Side-chain swaps in a minibinder for glycine cleavage system H protein

The target is the bacterial glycine cleavage system H protein.

Target sequence: MNIPKELQYTKSHEWLLVEDGVATVGLTDFAQDALGDIVFVNLPQSGDQVSAGEALGDVESVKAVSDVLSPVSGVVAEVNEELLDNPALVNEDPYGAWLVKVEQLTGEEDLLDAAAYEAHCAEEG

Starting binder sequence: SAELRRQERILARVIAKLKVRLSNAENARDYDPGRIARMKGTLAMVKRLYREVLFEMYIDALNGGHQ

Backbone model:
């Protein structure tokens, strides 16, 4: 299981990278593996408000629909529109297939570093 | 089975949403034929999965329909 050391993680399997006050958010390798083949991604629009711990969108596979919980509060600056026409990128390259970029950050969930996230994944199986 | 029925509902909804998204992209000011082709490919793939689930539901019904 791939868990890049430079990212932060949520217990709900979102990854986070903050650079220059902008948070980039995606789904982990663990999440895409558990979901199976992603066939649809629902993302917010630029300018939308997101709140830490609340759904910012969702992903849909043949097996399930799973909410994507925002690790941060803020305003959506960018949406990865490539995922609208190629949702399989979430499976193929989860750490390159970012979902949204959030600016004007005003809050965050309790975040895990890579070691803590790895331990969390081991407990869930 | 209950799992097959759930998969059928998910795929039917995804197909409907992909058709709307494709129509919006085809009418967009920043039209991009590469994106349109990828969206059509994704829609075709999901429709194939849908037909496979429908076939499995049919086979399941012939075997008693309790799974």
């Amino acid at each position: 299981m791939n868990i890049p050391k430079e990212l932060q993680y949520t217990k709900s399997h979102e990854w986070l990278l903050v650079e220059d006050g902008v948070a980039t958010v995606g789904l982990t390798d663990f999440a895409q593996d558990a979901l199976g083949d992603i066939v649809f991604v629902n993302l917010p629009q630029s300018g939308d408000q997101v709140s830490a711990g609340e759904a910012l969108g969702d992903v849909e596979s043949v097996k399930a629909v799973s909410d994507v919980l925002s690790p941060v509060s803020g305003v959506v600056a960018e949406v990865n529109e490539e995922l609208l026409d190629n949702p399989a990128l979430v499976n193929e390259d989860p750490y390159g297939a970012w979902l949204v970029k959030v600016e004007q950050l005003t809050g965050e969930e309790d975040l895990l570093d890579a070691a803590a996230y790895e331990a969390h994944c081991a407990e869930e199986g | 089975s209950a799992e097959l029925r759930r998969q059928e509902r998910i795929l039917a909804r995804v197909i409907a949403k992909l058709k709307v998204r494709l129509s919006n992209a085809e009418n967009a000011r920043d039209y991009d034929p590469g994106r349109i082709a990828r969206m059509k490919g994704t829609l075709a793939m999901v429709k194939r999965l849908y037909r496979e689930v429908l076939f499995e539901m049919y086979i399941d019904a012939l075997n008693g329909g309790h799974q």

Nothing here is measured; every structure and every effect on binding is a computed prediction.

Leu18, in the binder's first helix, rests against the target's Phe40. Would Leu18→Pro be worth keeping? No, predicted binding declines sharply, and the variant has no reliable placement on the target. Proline lacks the backbone NH that a helix needs, so it probably distorts this one. The starting design remains the template, the best design so far, from which each variant is made.

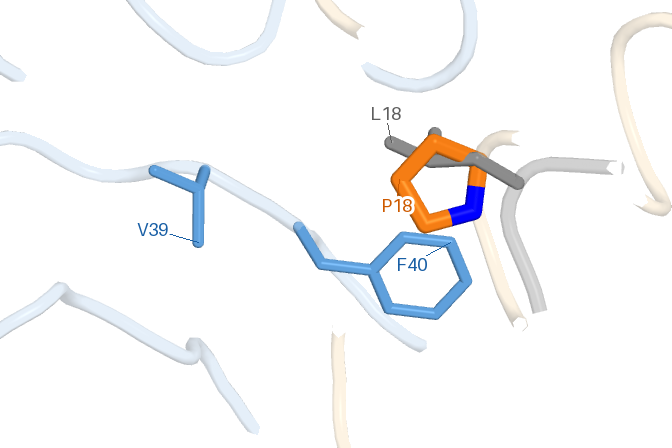
Leu18→Pro near target Val39 and Phe40, with the old side chain gray, the new one orange and target residues blue. Here and below, any dashes link polar atoms that lie close in one sampled model; the text goes by what most predictions agree on, which may be fewer bonds.

The binder's Asn24, in the first helix, has no lasting contact with the target, while its Thr42, in the second, lies against target Pro87. Is Asn24→Arg/Thr42→Asp a help, a hindrance, or neither? A hindrance to predicted binding, and the bound arrangement becomes uncertain. Aspartate may be repelled by the target's nearby Asp85, but the effects of the two swaps cannot be separated.

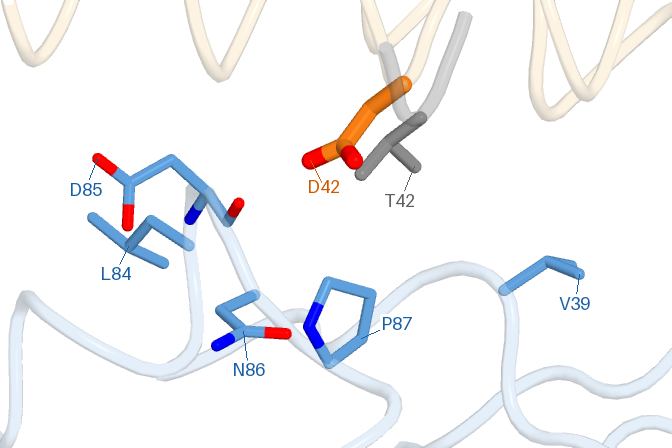
Thr42→Asp with target Val39, Leu84, Asp85, Asn86 and Pro87.

In the first helix, binder Lys17 lies against target Phe40 and forms a salt bridge with target Glu60. In the second, binder Met39 touches target Asp85. Would Lys17→Ile/Met39→Asn improve on the template? No, it is a large predicted setback, with no dependable model of the complex. Isoleucine cannot pair with glutamate, and asparagine offers less nonpolar surface than methionine, so either swap could be responsible.

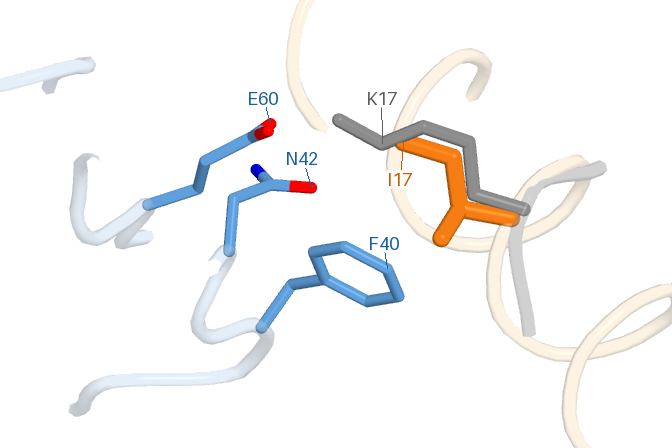
Lys17→Ile, overlaid on the earlier design's pose, with target Phe40, Asn42 and Glu60.

Lys17→His changes only the binder lysine that meets the target's Phe40 and Glu60. In which direction does it shift affinity? Downward; predicted affinity drops, and it is unclear how the binder would sit. Histidine is shorter and mostly uncharged at neutral pH, so it is probably a poor salt-bridge partner.

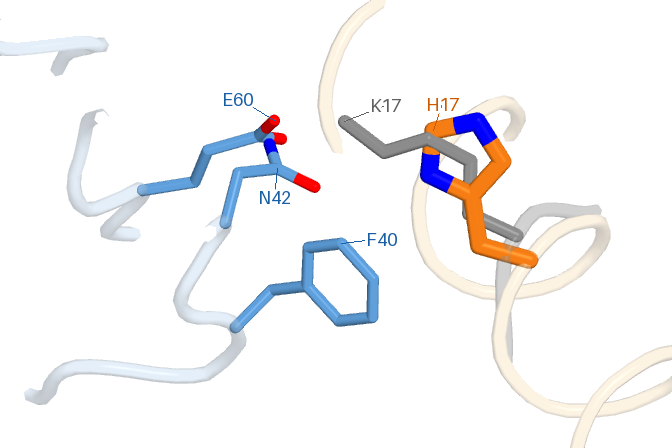
Lys17→His beside target Phe40, Asn42 and Glu60.

Arg21, in the binder's first helix, presses against target Phe40 and Leu84 and hydrogen-bonds to the backbone of target Val41 and Leu84. What would you expect from Arg21→Phe? Expect much weaker binding. No trustworthy bound position emerges. A phenyl ring is nonpolar like the neighboring side chains, but it cannot donate hydrogen bonds to backbone carbonyls, and its rigid shape may fit badly.

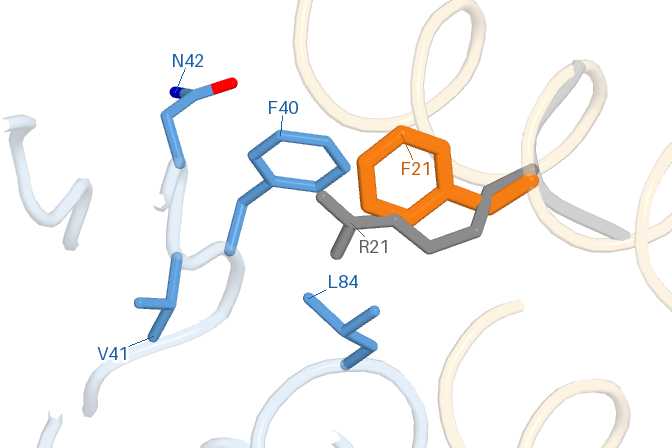
Arg21→Phe, overlaid on the earlier design's pose, with target Phe40, Val41, Asn42 and Leu84.

Arg21→Leu puts a smaller nonpolar side chain where the same arginine meets target Phe40, Val41 and Leu84. Would it be worth adopting? No, computed binding declines, though less than with phenylalanine. The binder's placement is again uncertain. Both replacements lack arginine's hydrogen-bonding tip, which suggests that nonpolar contact alone is not enough here.

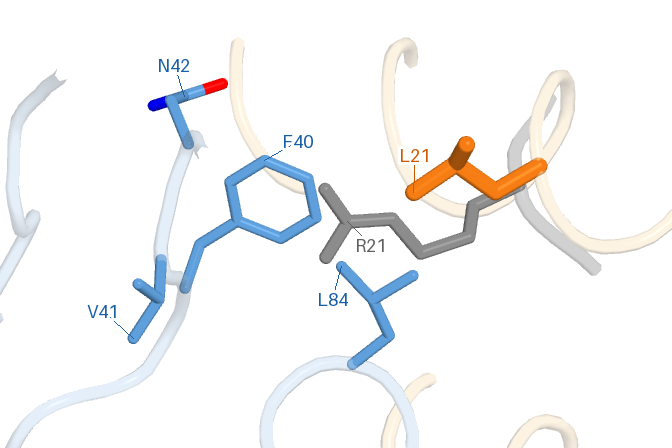
Arg21→Leu among target Phe40, Val41, Asn42 and Leu84.

Early in the first helix, binder Arg6 hydrogen-bonds to the backbone of target Lys63. What is your verdict on Arg6→Leu: help, hindrance, or neither? Neither, really; predicted binding is about the same, and the template stays. Leucine only grazes Lys63. Binder Gln7 also loses its contact with target Val62, and binder Arg21 its hydrogen bond to target Leu84. The contacts do not explain why these losses cost so little.

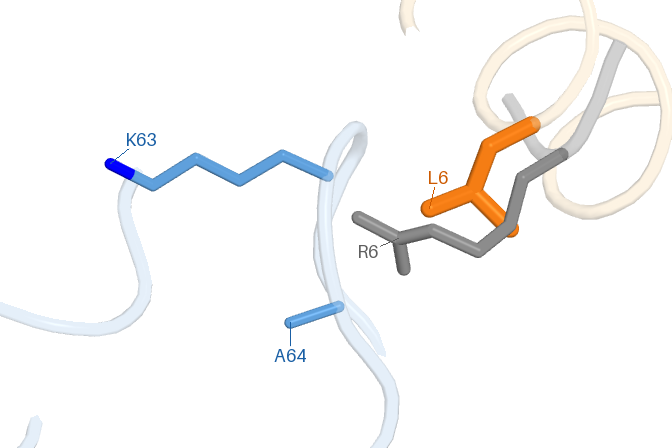
Arg6→Leu beside target Lys63 and Ala64.

Met39, in the binder's second helix, sits against target Asp85. Would the Met39→Leu variant be an advance on the template? Yes, it is a large predicted improvement, and it becomes the new template. Leucine sits against the same aspartate, so the contacts alone do not account for the gain. It favors helices and is less flexible than methionine, which may help hold this surface in shape.

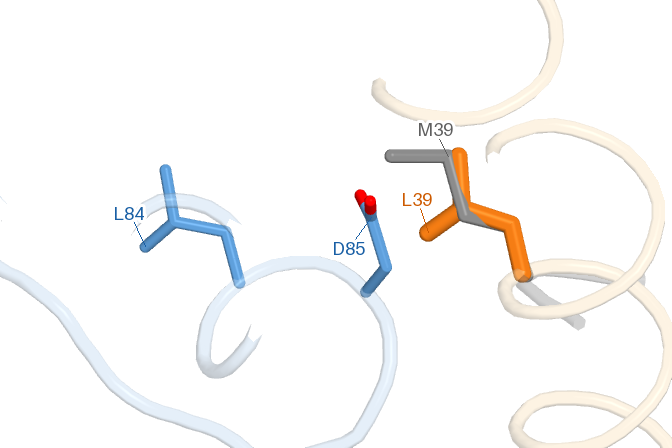
Met39→Leu next to target Leu84 and Asp85.

Binder Arg6 bonds to the backbone of target Lys63, and binder Leu18 leans on target Phe40. Which way does Arg6→Lys/Leu18→Thr move affinity? Upward; predicted affinity rises, and both swaps join Leu39 in the template. Lysine keeps the backbone hydrogen bond, threonine only brushes Phe40, and binder Ile10 regains contact with target Ala64. The first helix may settle a little differently, though neither swap can be credited alone.

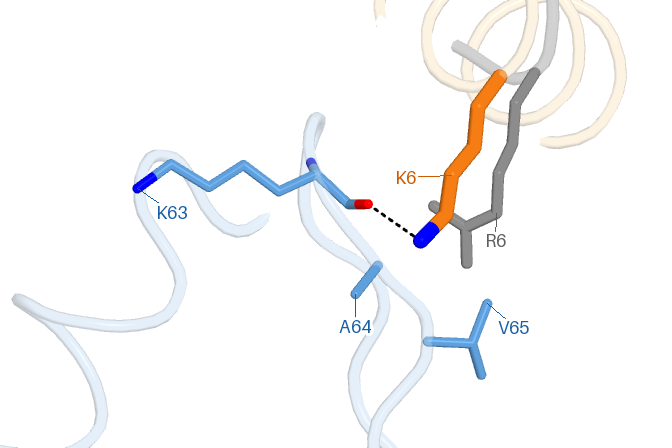
Arg6→Lys with target Lys63, Ala64 and Val65.

In this template, binder Thr42 hydrogen-bonds to the backbone of target Asp85 and fits against target Pro87. What would you expect if Thr42→Ser were applied? Expect far weaker binding. Serine preserves the hydrogen bond but loses the proline contact. The two side chains differ by just a methyl group, so the fit of that group against the proline ring probably matters a great deal.

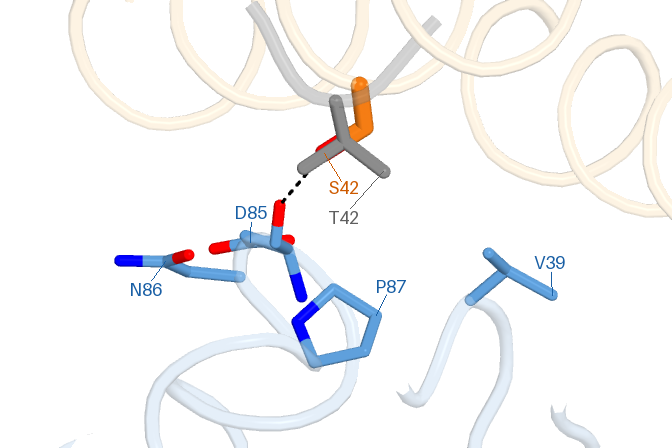
Thr42→Ser with target Val39, Asp85, Asn86 and Pro87.

Midway along the first helix, binder Val14 touches target Val39, Phe40 and Glu60. If Val14→Ala were adopted, would it be worth keeping? Yes, predicted binding improves, and alanine enters the template. Of those target residues it touches only Val39, so a residue can touch less and still serve better. Alanine suits a helix better than valine does, and it may also relieve crowding.

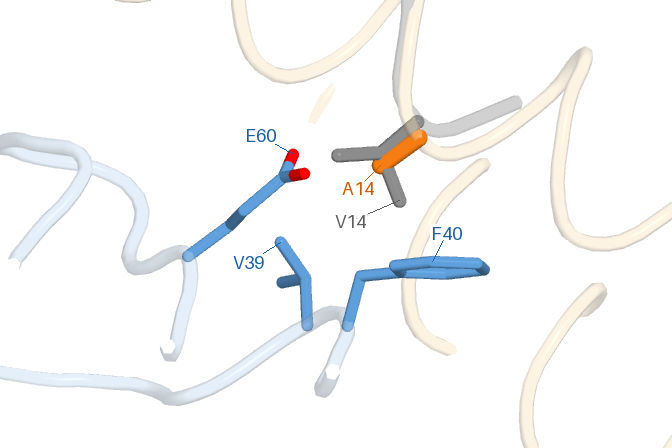
Val14→Ala facing target Val39, Phe40 and Glu60.

Binder Gln7, in the first helix, just skims target Val62, while binder Arg35, in the second, lies against target Asp85 and forms a salt bridge with it. Does Gln7→Val/Arg35→Tyr help, hinder, or do neither? It greatly hinders predicted binding and leaves no convincing bound structure. Losing the positive charge beside Asp85 is a plausible cause, although valine could also weaken the first helix.

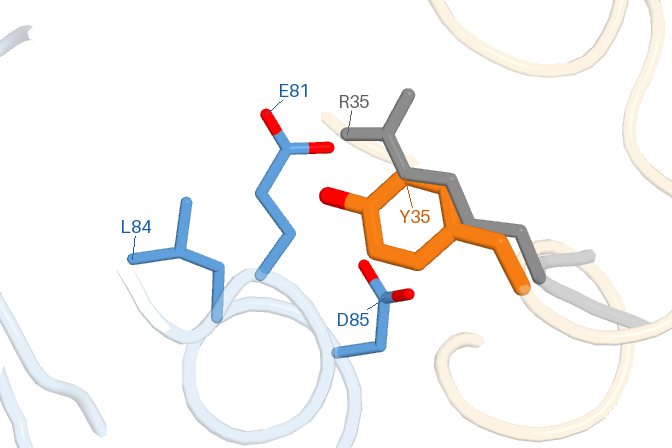
Arg35→Tyr, overlaid on the earlier design's pose, with target Glu81, Leu84 and Asp85.

Binder Lys6 bonds to the backbone of target Lys63, and Arg38, in the binder's second helix, both touches target Asp85 and pairs with its charge. Would trading the template for Lys6→Arg/Arg38→Ala improve binding? No, the prediction is a setback. Arginine at position 6 retains the hydrogen bond, while alanine still touches Asp85 but makes no salt bridge. That lost pairing seems the likelier cause, though neither swap is tested alone.

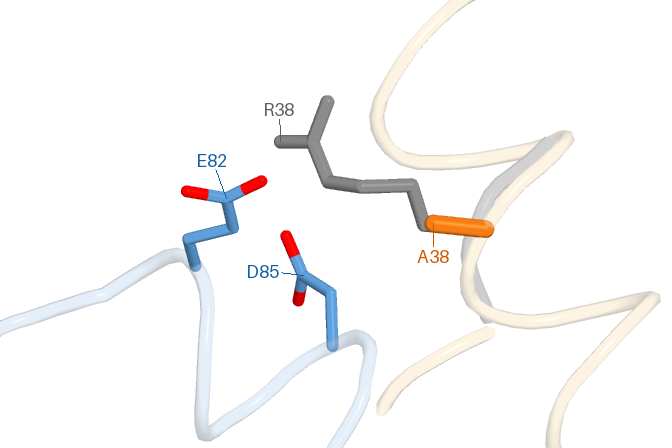
Arg38→Ala near target Glu82 and Asp85.

Binder Lys17 still lies along target Phe40 and pairs with target Glu60. In which direction would Lys17→Phe push affinity? Steeply downward, according to the prediction. The new ring meets Phe40, but the salt bridge is gone. Binder Lys6 loses its bond to target Lys63, and binder Ile10 its contact with target Ala64. Binder Arg21 leaves Phe40 and gains a salt bridge with target Asp85. Together with the histidine variant, this suggests that lysine's reach and charge help position the whole first helix.

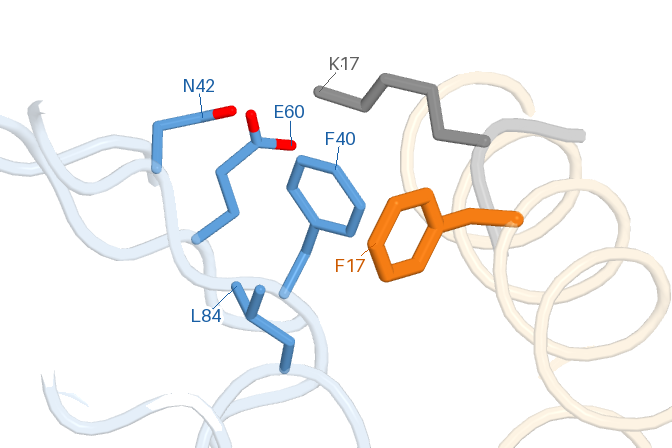
Lys17→Phe with target Phe40, Asn42, Glu60 and Leu84.

Binder Ala14 nestles against target Val39. What should we expect of Ala14→Phe? Expect binding to weaken greatly. The binder can no longer be placed with confidence. Alanine outperforms valine here and phenylalanine does far worse than alanine, so the space probably has room for only a small side chain.

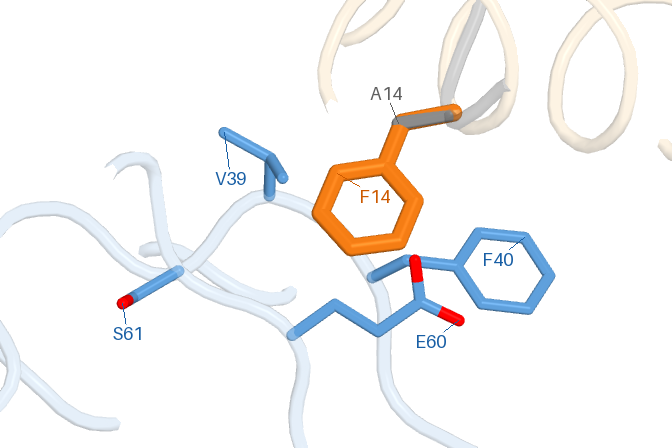
Ala14→Phe, overlaid on the earlier design's pose, with target Val39, Phe40, Glu60 and Ser61.

Binder Lys6 donates a hydrogen bond to the backbone of target Lys63. Would Lys6→Trp earn a place in the template? No, modelled binding declines. Tryptophan makes only glancing contact with the target from Val62 to Val65. Binder Ile10 and Leu11 lose touch with target Ala64 and Val62, respectively, although binder Arg38 now reaches target Glu82. Leucine gives up the same hydrogen bond at little cost in an earlier template, so the likelier problem is the bulky ring disturbing its neighbors.

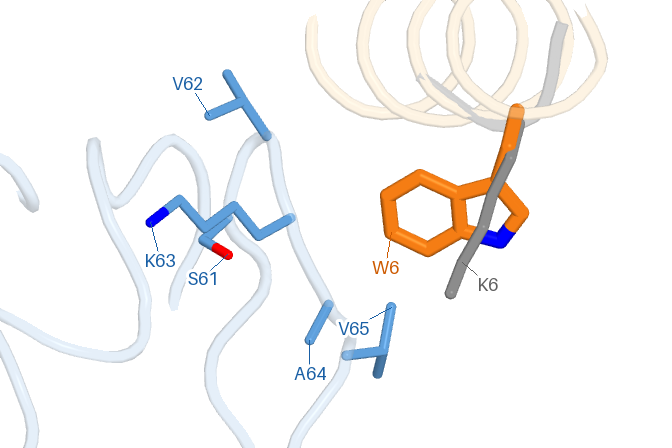
Lys6→Trp along the target stretch from Ser61 to Val65.

Leu11, in the binder's first helix, contacts target Val39 and Val62. How would you judge Leu11→Ile: a help, a hindrance, or neither? Neither; predicted binding hardly changes, and the template keeps leucine. Isoleucine holds on to Val62 but not Val39, while binder Arg38 picks up contact with target Glu82. A nonpolar side chain of the same size seems to serve about as well.

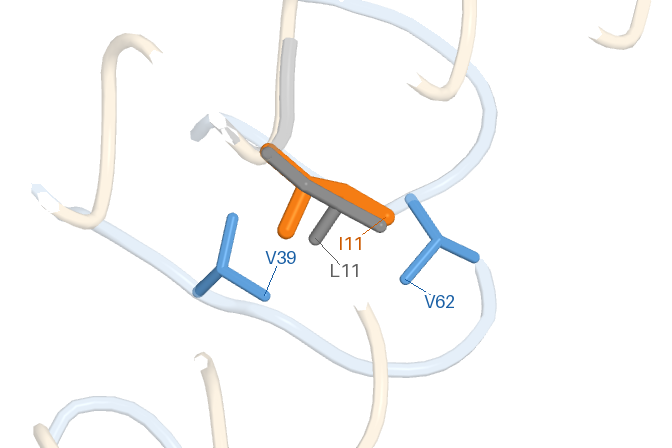
Leu11→Ile beside target Val39 and Val62.

The best design overall carries Arg6→Lys/Val14→Ala/Leu18→Thr/Met39→Leu. It is predicted to bind far better than the starting design, and its interface is modelled with confidence.

Its sequence: SAELRKQERILARAIAKTKVRLSNAENARDYDPGRIARLKGTLAMVKRLYREVLFEMYIDALNGGHQ

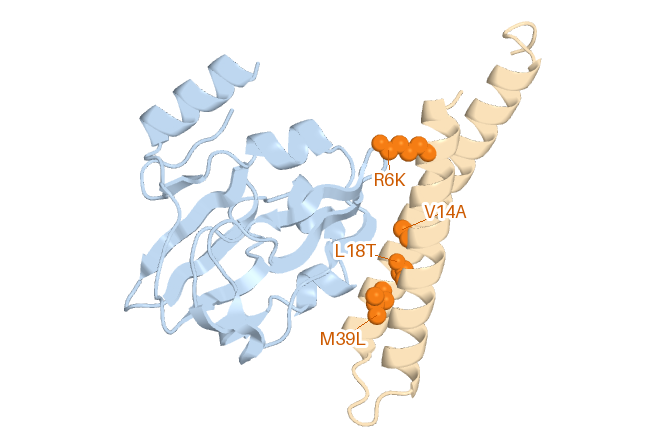
The whole final complex, with the target pale blue, the binder pale orange and the side chains that differ from the start shown as orange spheres.

On the binder's first helix, the predictions favor long, positively charged side chains around target Phe40. Binder Lys17 pairs with target Glu60, as does the untested binder Arg13, and binder Arg21 bonds to the backbone of target Val41 and Leu84. A small alanine suits binder position 14, against target Val39, and either leucine or isoleucine suits position 11, against target Val62. Lysine at binder position 6 and threonine at 18 are favored as a pair.

On the second helix, the predictions favor leucine at 39 and threonine at 42, which offers both a hydrogen bond to the target's backbone and contact with its Pro87. They also support keeping binder Arg35 and Arg38 beside target Asp85, though that evidence comes from double swaps. They argue against proline at binder position 18, bulky rings at 6 and 14, uncharged replacements at 17 and 21, and trimming position 42 to serine.